Redesigning a nanobody against a Pseudomonas phage tail protein

The surface covered by the starting nanobody on this Pseudomonas phage tail protein centered on a helix bearing both polar and hydrophobic side chains, and extended toward the protein's N-terminus.

Target sequence: MILRLVDGAYIAKDPENRDYAKYLAWMDSGGTTLPELTEEELAQQKALLDASVESAWRTTELQVIARQMEALEEAAAGVPTPDLLPGTKQQWLKFRGQLSNWKDGNEHFPEQNQRPVRPA

Starting nanobody: EVQLVESGGGLVQAGGSLRLSCAASGFIFSLYFAYWYRQAPGKEREWVAAISKKGYTLYADSVKGRFTISRDNSKNTVYLQMNSLKPEDTAVYYCNVDDVGDDDDSESYWGQGTQVTVSS

In silico complex, binder last:
Amino acid sequence: MILRLVDGAYIAKDPENRDYAKYLAWMDSGGTTLPELTEEELAQQKALLDASVESAWRTTELQVIARQMEALEEAAAGVPTPDLLPGTKQQWLKFRGQLSNWKDGNEHFPEQNQRPVRPA
Amino acid sequence: EVQLVESGGGLVQAGGSLRLSCAASGFIFSLYFAYWYRQAPGKEREWVAAISKKGYTLYADSVKGRFTISRDNSKNTVYLQMNSLKPEDTAVYYCNVDDVGDDDDSESYWGQGTQVTVSS
Repeated sequence: MILRLVDGAYIAKDPENRDYAKYLAWMDSGGTTLPELTEEELAQQKALLDASVESAWRTTELQVIARQMEALEEAAAGVPTPDLLPGTKQQWLKFRGQLSNWKDGNEHFPEQNQRPVRPA
Repeated sequence: EVQLVESGGGLVQAGGSLRLSCAASGFIFSLYFAYWYRQAPGKEREWVAAISKKGYTLYADSVKGRFTISRDNSKNTVYLQMNSLKPEDTAVYYCNVDDVGDDDDSESYWGQGTQVTVSS
């Protein structure tokens, strides 16, 4: 057991324990203070953070799309759907395809100003 | 037990300042990226600011130059200094952490939120 002094939680000393593995990696990195970063380290941190923000946005938008696909089918069946957003089913399917590709490997990812845009 | 507890919200006049805090416990905070989000009544939750585990910061365009995210790993706390507040900044503010770049399934923890109200 390791006592984590910053919050008092205990971590089992087990190589399969995810928090213990993270503790070992943090100790190996010298992890008590934020170091002054080199230009290369700053670029790496920027890339990770930019990608993280865009991936979180993508995940949330995919949830919106999943509900919107259901709402379009409900509306087509004559069910009241007050949360239905503008746009045709084909437009939303195109947007879903664009969002599915909004990840590492995309020419513009993670440039926030190049995000796929919801149907209007 | 994982906990994120936001504090520092309140009522403030336009042009004023507030400092939000998010205290973390139950995990190794220094290994996580931290984020602030906000949600105004009747609106979707939107990302506000992010800070990497190494201290790189990123901001939404609507708050650049007015808000500053920071972290103190020795206190397991992330902060949001909000200056030059506008009525459109009125929202519930949530802190969030994510262990980006560490696994196939990111773990994401959320606080319960703190209300910020900016009067004109």

Numbering is sequential along each chain, not by an antibody scheme. Changed residues always belong to the nanobody, and their contact partners to the target. Every structure and verdict here came from computer prediction, with nothing measured in the laboratory. Each design was built on and compared with the best so far, called the reference.

Design 1. Two changes were made in the CDR2 loop: threonine 57 to serine and leucine 58 to isoleucine. Thr57 had grazed target Leu49, while Leu58 had rested against Leu49, Asp50 and Val53. The design was expected to be a stronger binder and became the reference. Ser57 still grazed Leu49, and Ile58 kept Leu49 and Asp50. Nanobody Tyr35 picked up target Val53, and nanobody Arg71 reached target Leu34, suggesting a better fit along the helix, though neither change was tested alone.

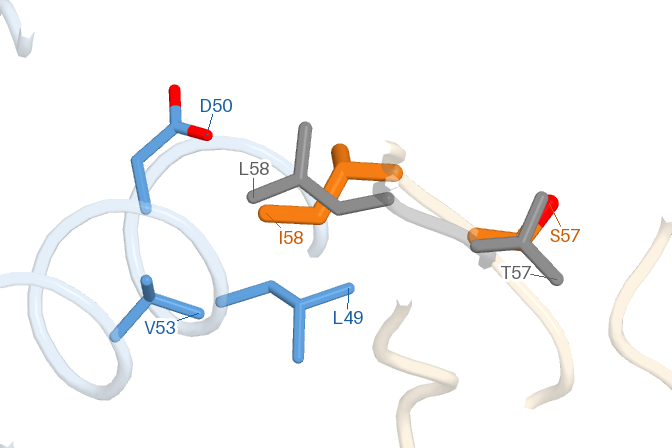
Leucine 58 to isoleucine and threonine 57 to serine beside target Leu49, Asp50 and Val53, with old side chains gray, new ones orange and target residues blue. These views use one predicted model apiece and draw its polar contacts as dashes; some don't hold up in repeat predictions, and the text doesn't count them.

Design 2. This design changed isoleucine 51 to threonine in CDR2 and tyrosine 109 to arginine in CDR3. Ile51 had only brushed target Leu49, and Tyr109 had no steady partner. The pair was predicted to be highly deleterious, and no reliable complex emerged. The sparse contacts did not explain this, but polar replacements may have disturbed the nanobody's own packing.

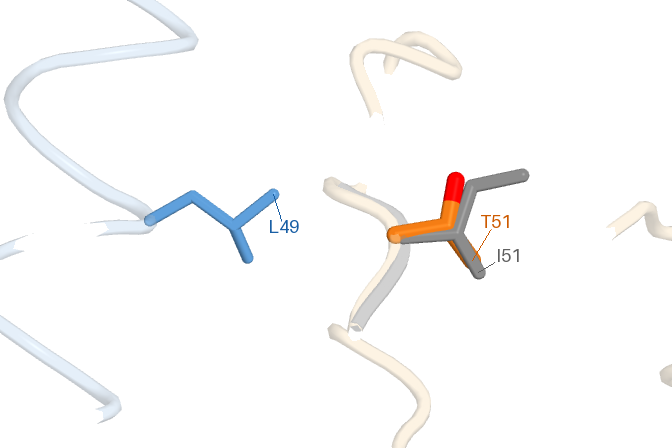
Isoleucine 51 to threonine near target Leu49, overlaid on the reference pose.

Design 3. CDR1 received three changes: isoleucine 28 to valine, serine 30 to aspartate and phenylalanine 33 to arginine. Ile28 had touched target Leu5, Tyr23 and Trp26, Ser30 had hydrogen-bonded to Trp26, and Phe33 had covered Leu48 and Leu49. Together they were predicted to diminish binding sharply, and the nanobody could not be placed with confidence. Putting charges against largely hydrophobic surfaces was a plausible cause.

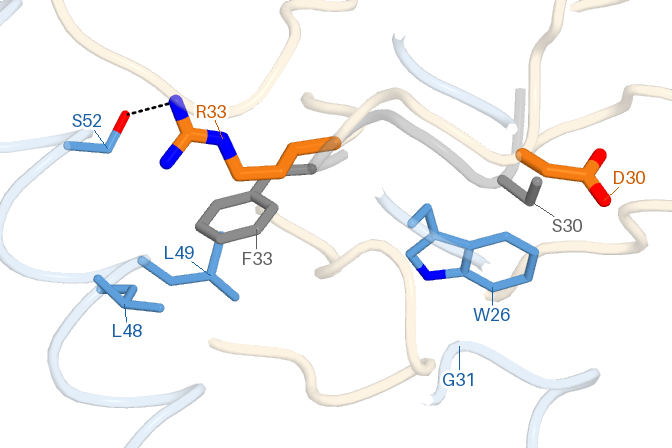
Phenylalanine 33 to arginine and serine 30 to aspartate, with target Trp26, Leu48 and Leu49.

Design 4. The changes were isoleucine 28 to tyrosine, lysine 54 to phenylalanine and tyrosine 56 to leucine. Ile28 had contacted target Leu5, Tyr23 and Trp26. In CDR2, Lys54 had lain against Pro35, Leu37 and Gln45, and Tyr56 against Leu42, Gln45, Lys46 and Leu49. The combination was predicted to boost binding and became the reference. The nanobody shifted, leaving Tyr28 without a steady partner and Leu56 touching only Gln45 and Lys46. Phe54 met Leu5, Leu37 and Gln45, a mostly nonpolar patch that probably suited a ring better than a charged chain.

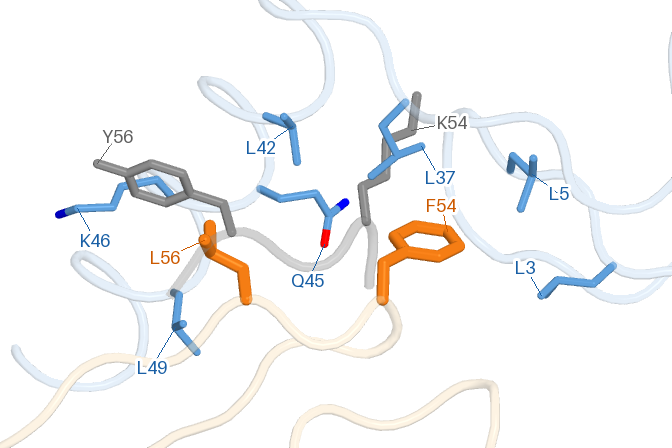
Lysine 54 to phenylalanine and tyrosine 56 to leucine, with target Leu5, Leu37, Gln45 and Lys46.

Design 5. Two CDR1 residues changed, leucine 31 to tryptophan and tyrosine 35 to methionine. Leu31 had touched target Tyr10, while Tyr35 had hydrogen-bonded to target Ser52 and leaned on Val53. A much weaker binder was expected. In an altered pose, Trp31 reached Ile2, Lys13 and Tyr23, and Met35 kept both neighbors but lost the hydrogen bond. That loss, or the tryptophan's bulk, may have been responsible.

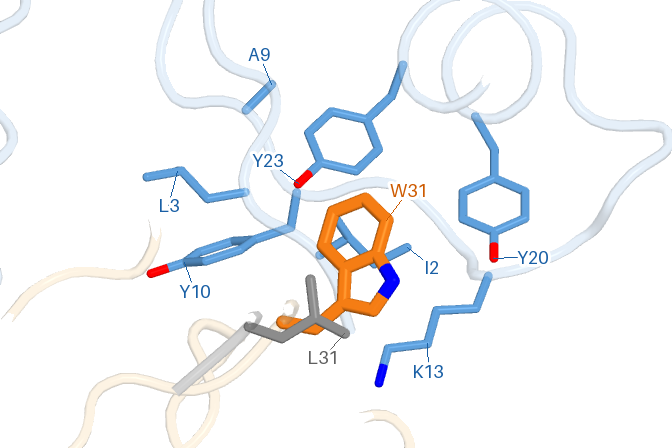
Leucine 31 to tryptophan among target Ile2, Tyr10, Lys13 and Tyr23.

Design 6. Here the changes were tyrosine 35 to leucine and serine 57 to threonine. Tyr35 had engaged target Ser52 and Val53, and Ser57 had skimmed Leu49. They were predicted to be very harmful, with no dependable binding arrangement found. Since the starting design had accommodated Thr57, the loss of the tyrosine's ring and hydroxyl was the likelier cause.

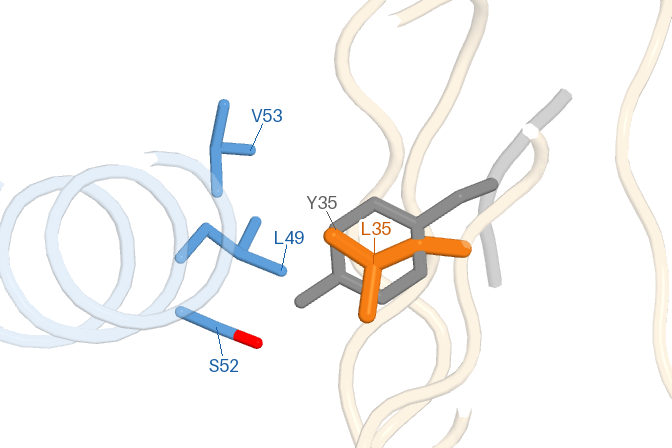
Tyrosine 35 to leucine beside target Leu49, Ser52 and Val53.

Design 7. This design changed tyrosine 28 to leucine and phenylalanine 54 to leucine. Tyr28 had lacked a steady contact, whereas Phe54 had touched target Leu5, Leu37 and Gln45. It was expected to be a weaker binder. Leu28 just reached Tyr20, and Leu54 kept Leu5 and Gln45 but lost Leu37. The smaller side chain apparently spanned the patch less well.

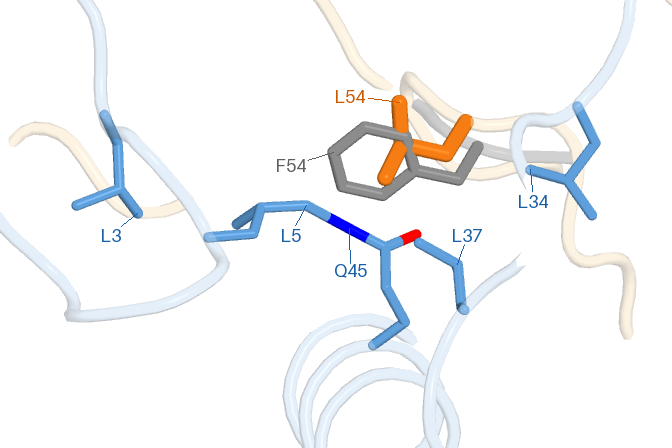
Phenylalanine 54 to leucine, with target Leu5, Leu37 and Gln45.

Design 8. Three CDR2 positions changed: phenylalanine 54 to lysine, leucine 56 to tyrosine and isoleucine 58 to leucine. Phe54 had contacted target Leu5, Leu37 and Gln45, Leu56 had met Gln45 and Lys46, and Ile58 had met Lys46, Leu49 and Asp50. This return to starting residues was predicted to diminish binding greatly. As the nanobody moved, Tyr56 gained Leu49, but Lys54 lost Leu5 and Leu58 lost Lys46. Extra contact at 56 seemingly could not compensate.

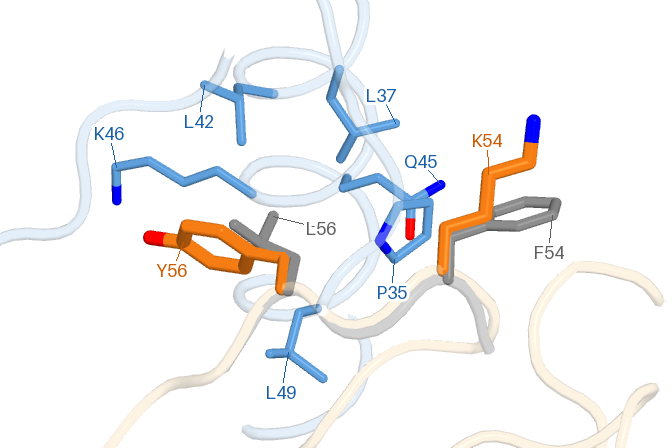
Phenylalanine 54 to lysine and leucine 56 to tyrosine near target Leu37, Gln45, Lys46 and Leu49, with the reference overlaid on the new pose.

Design 9. The changes were leucine 31 to serine and leucine 56 to alanine. Leu31 had rested on target Tyr10, and Leu56 on Gln45 and Lys46. The pair was predicted to be beneficial, making this the reference. Ser31 had no steady partner and Ala56 touched only Gln45, but the nanobody settled differently. Its Tyr28 and Asn73 hydrogen-bonded to the backbones of target Gly30 and Gly31, respectively, and its Phe54 now also reached target Trp26 and Pro35. Removing bulk at one or both positions may have allowed this fit.

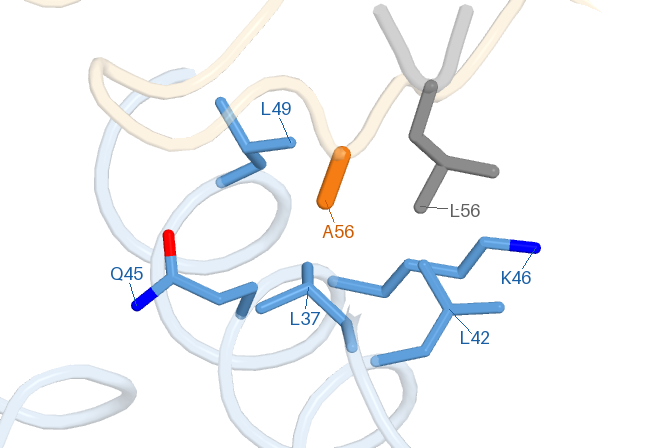
Leucine 56 to alanine beside target Gln45 and Lys46.

Design 10. This design combined tyrosine 28 to phenylalanine with serine 52 to arginine in CDR2. Tyr28 had bonded to the backbone of target Gly30, while nanobody Ser52 had hydrogen-bonded to Gln45 and touched Leu49. The prediction was for a far weaker binder, with no trustworthy pose. Arginine was probably too long for a site so close to the helix, although Phe28 also lacked a hydrogen-bonding group.

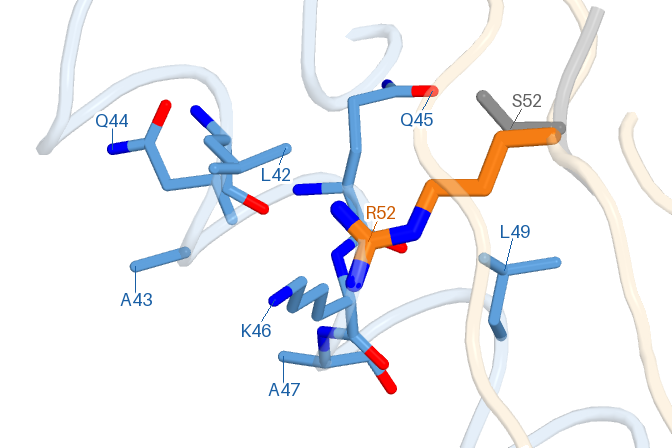
Serine 52 to arginine near target Gln45 and Leu49, overlaid on the reference pose.

Design 11. CDR2 was changed by serine 52 to alanine and glycine 55 to glutamine. Nanobody Ser52 had engaged target Gln45 and Leu49, and Gly55 had grazed Leu34. The changes were predicted to be harmful. Ala52 kept both neighbors without the hydrogen bond, and Gln55 skimmed Pro35, Glu36 and Leu37. The nanobody slipped, losing contacts with target Gly30, Gly31 and Pro35, perhaps through the missing hydroxyl or a less flexible turn.

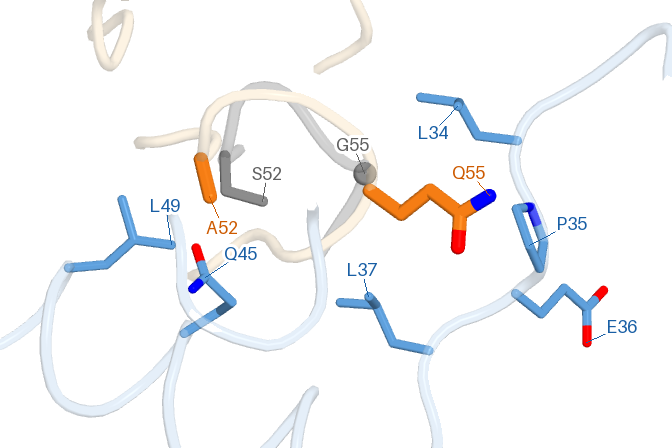
Glycine 55 to glutamine and serine 52 to alanine, with target Leu34, Pro35, Leu37, Gln45 and Leu49.

Design 12. The changes were phenylalanine 54 to lysine, alanine 56 to tyrosine and isoleucine 58 to leucine. Phe54 had touched target Leu5, Trp26, Pro35, Leu37 and Gln45, nanobody Ala56 only Gln45, and Ile58 had touched Lys46, Leu49 and Asp50. They were predicted to be strongly deleterious. Tyr56 added helix contacts and Leu58 traded Lys46 for Val53, but Lys54 retained only Leu37 and Gln45. As in design 8, uncovering the hydrophobic patch was a likely cost.

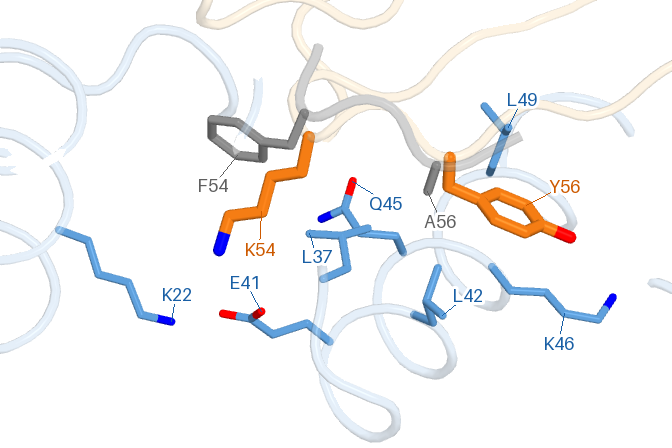
Phenylalanine 54 to lysine and alanine 56 to tyrosine, with target Leu37, Gln45, Lys46 and Leu49.

Design 13. This design changed phenylalanine 54 to tyrosine, serine 57 to glutamine and isoleucine 58 to lysine. Phe54 had occupied the patch around target Leu5 and Trp26, Ser57 had brushed Lys46 and Leu49, and Ile58 had rested on those two and Asp50. It was expected to bind much more weakly. Tyr54 exchanged Leu5 for Val6, Gln57 remained peripheral, and Lys58 formed a salt bridge with Asp50. The contacts offered no clear explanation, though burying polar groups may have cost more than the bridge returned.

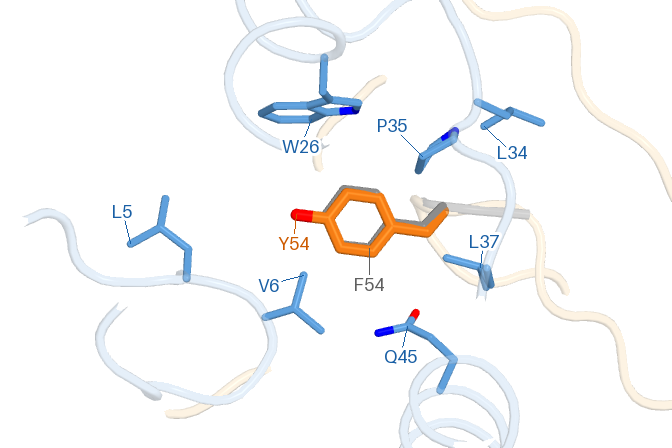
Phenylalanine 54 to tyrosine among target Leu5, Val6, Trp26, Pro35, Leu37 and Gln45.

Design 14. Tyrosine 28 to glutamine was paired with isoleucine 51 to valine. Tyr28 had hydrogen-bonded to target Gly30, and Ile51 had grazed Leu49. The changes were predicted to be neutral, and the reference was kept. Gln28 found no steady partner, while Val51 stayed hydrophobic and still grazed Leu49. The bond to Gly30 therefore appeared dispensable.

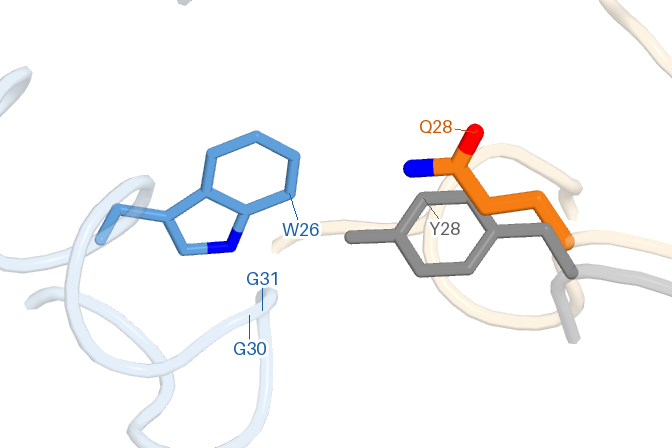
Tyrosine 28 to glutamine near target Trp26, Gly30 and Gly31.

Design 15. The changes were tyrosine 28 to arginine and phenylalanine 54 to glycine. Tyr28 had bonded to target Gly30, and Phe54 had bridged the Leu5 patch and Gln45. Binding was predicted to diminish severely, and no convincing complex formed. Given the tolerance for Gln28, emptying the hydrophobic patch seemed the main fault, though arginine's charge could have contributed.

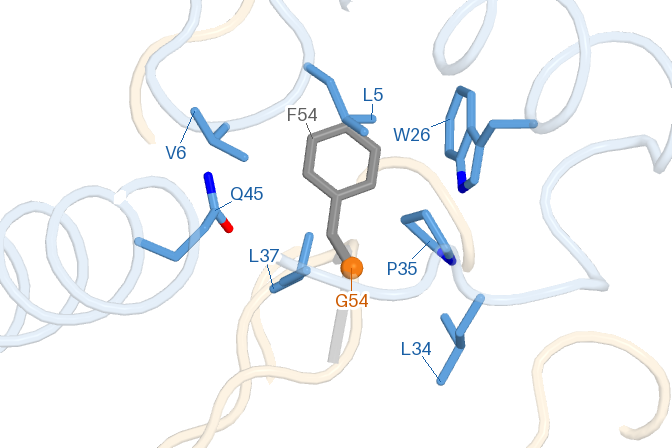
Phenylalanine 54 to glycine near target Leu5, Trp26, Pro35, Leu37 and Gln45, overlaid on the reference pose.

Design 16. This design changed tyrosine 35 to valine and, in CDR2, alanine 50 to valine. Tyr35 had engaged target Ser52 and Val53, and Ala50 had lightly touched Leu49 and Val53. The pair was predicted to be very harmful. The nanobody adopted another pose, with Val35 against target Ala56 and Val50 against target Ser52 and Val53. Losing the tyrosine while adding bulk nearby probably spoiled the fit.

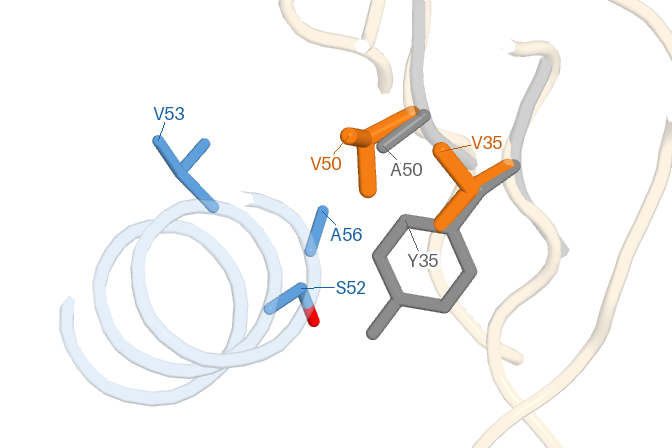
Alanine 50 to valine and tyrosine 35 to valine near target Ser52, Val53 and Ala56, with the reference overlaid on the new pose.

Design 17. The changes were serine 52 to tyrosine and isoleucine 58 to phenylalanine. Nanobody Ser52 had contacted target Gln45 and Leu49, and Ile58 had lain along Lys46, Leu49 and Asp50. A far weaker binder was expected, and its placement remained uncertain. There may have been too little room against the helix for one or both rings.

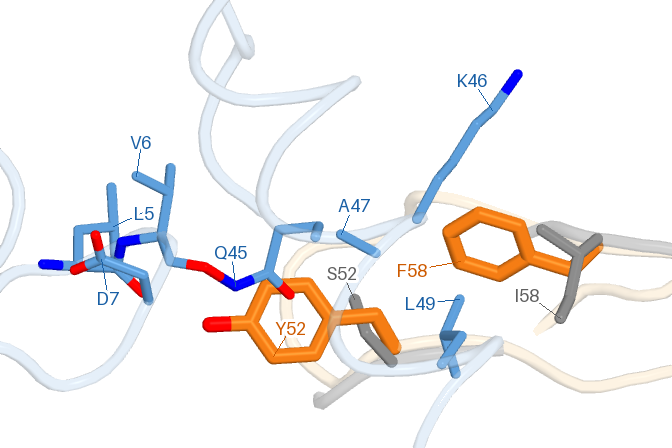
Isoleucine 58 to phenylalanine and serine 52 to tyrosine near target Gln45, Lys46 and Leu49, overlaid on the reference pose.

Design 18. This design changed tyrosine 35 to asparagine, serine 52 to aspartate and alanine 56 to isoleucine. Tyr35 had engaged target Ser52 and Val53, while nanobody Ser52 and Ala56 had both contacted Gln45. The set was predicted to be highly deleterious. In a different pose, Asn35 still hydrogen-bonded to target Ser52 but lost Val53, and Asp52 and Ile56 only brushed Gln45. That bond alone was apparently insufficient without close packing around it.

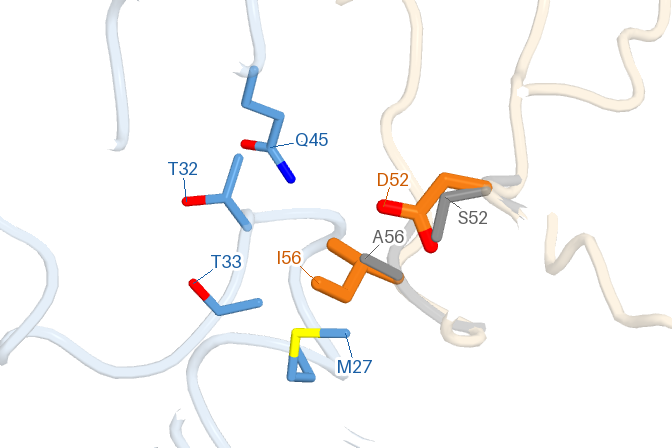
Tyrosine-free close-up of alanine 56 to isoleucine and serine 52 to aspartate near target Gln45, with the reference overlaid on the new pose.

Design 9 was the best overall, with a confidently modelled interface and much stronger predicted binding than the start. It carried Tyr28, Ser31, Phe54, Ala56, Ser57 and Ile58.

Final nanobody: EVQLVESGGGLVQAGGSLRLSCAASGFYFSSYFAYWYRQAPGKEREWVAAISKFGASIYADSVKGRFTISRDNSKNTVYLQMNSLKPEDTAVYYCNVDDVGDDDDSESYWGQGTQVTVSS

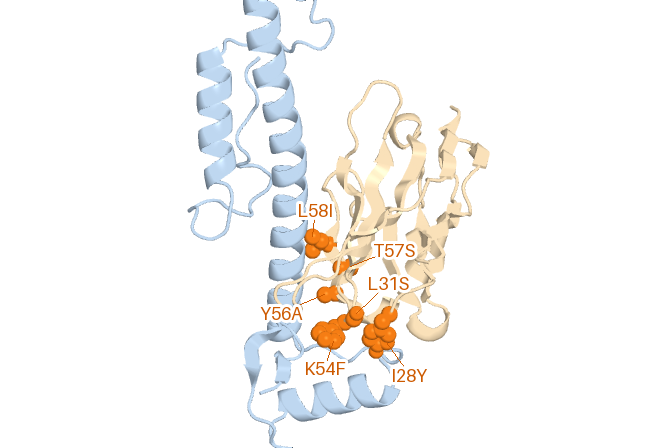
The final complex, with the target pale blue, the nanobody pale orange and side chains that differ from the start as orange spheres.

The predictions favored a close fit along the target helix from Gln45 to Val53. On the nanobody, that meant aromatic Phe33 over target Leu48 and Leu49, Tyr35 offering a hydroxyl to target Ser52 and a ring to Val53, a small hydrogen-bonding Ser52 facing target Gln45, and aliphatic Ile58 beside target Leu49 and Asp50. They also favored a nonpolar ring at position 54, spanning target Leu5, Trp26, Pro35 and Leu37, and small residues at 31 and 56, while position 28 tolerated glutamine.

Because changes always came in groups, these preferences remained inferences. The predictions argued against replacing Tyr35, enlarging position 52, shrinking 54, making 51 polar, or putting charge at 33, 54 or 58, even when a salt bridge could form.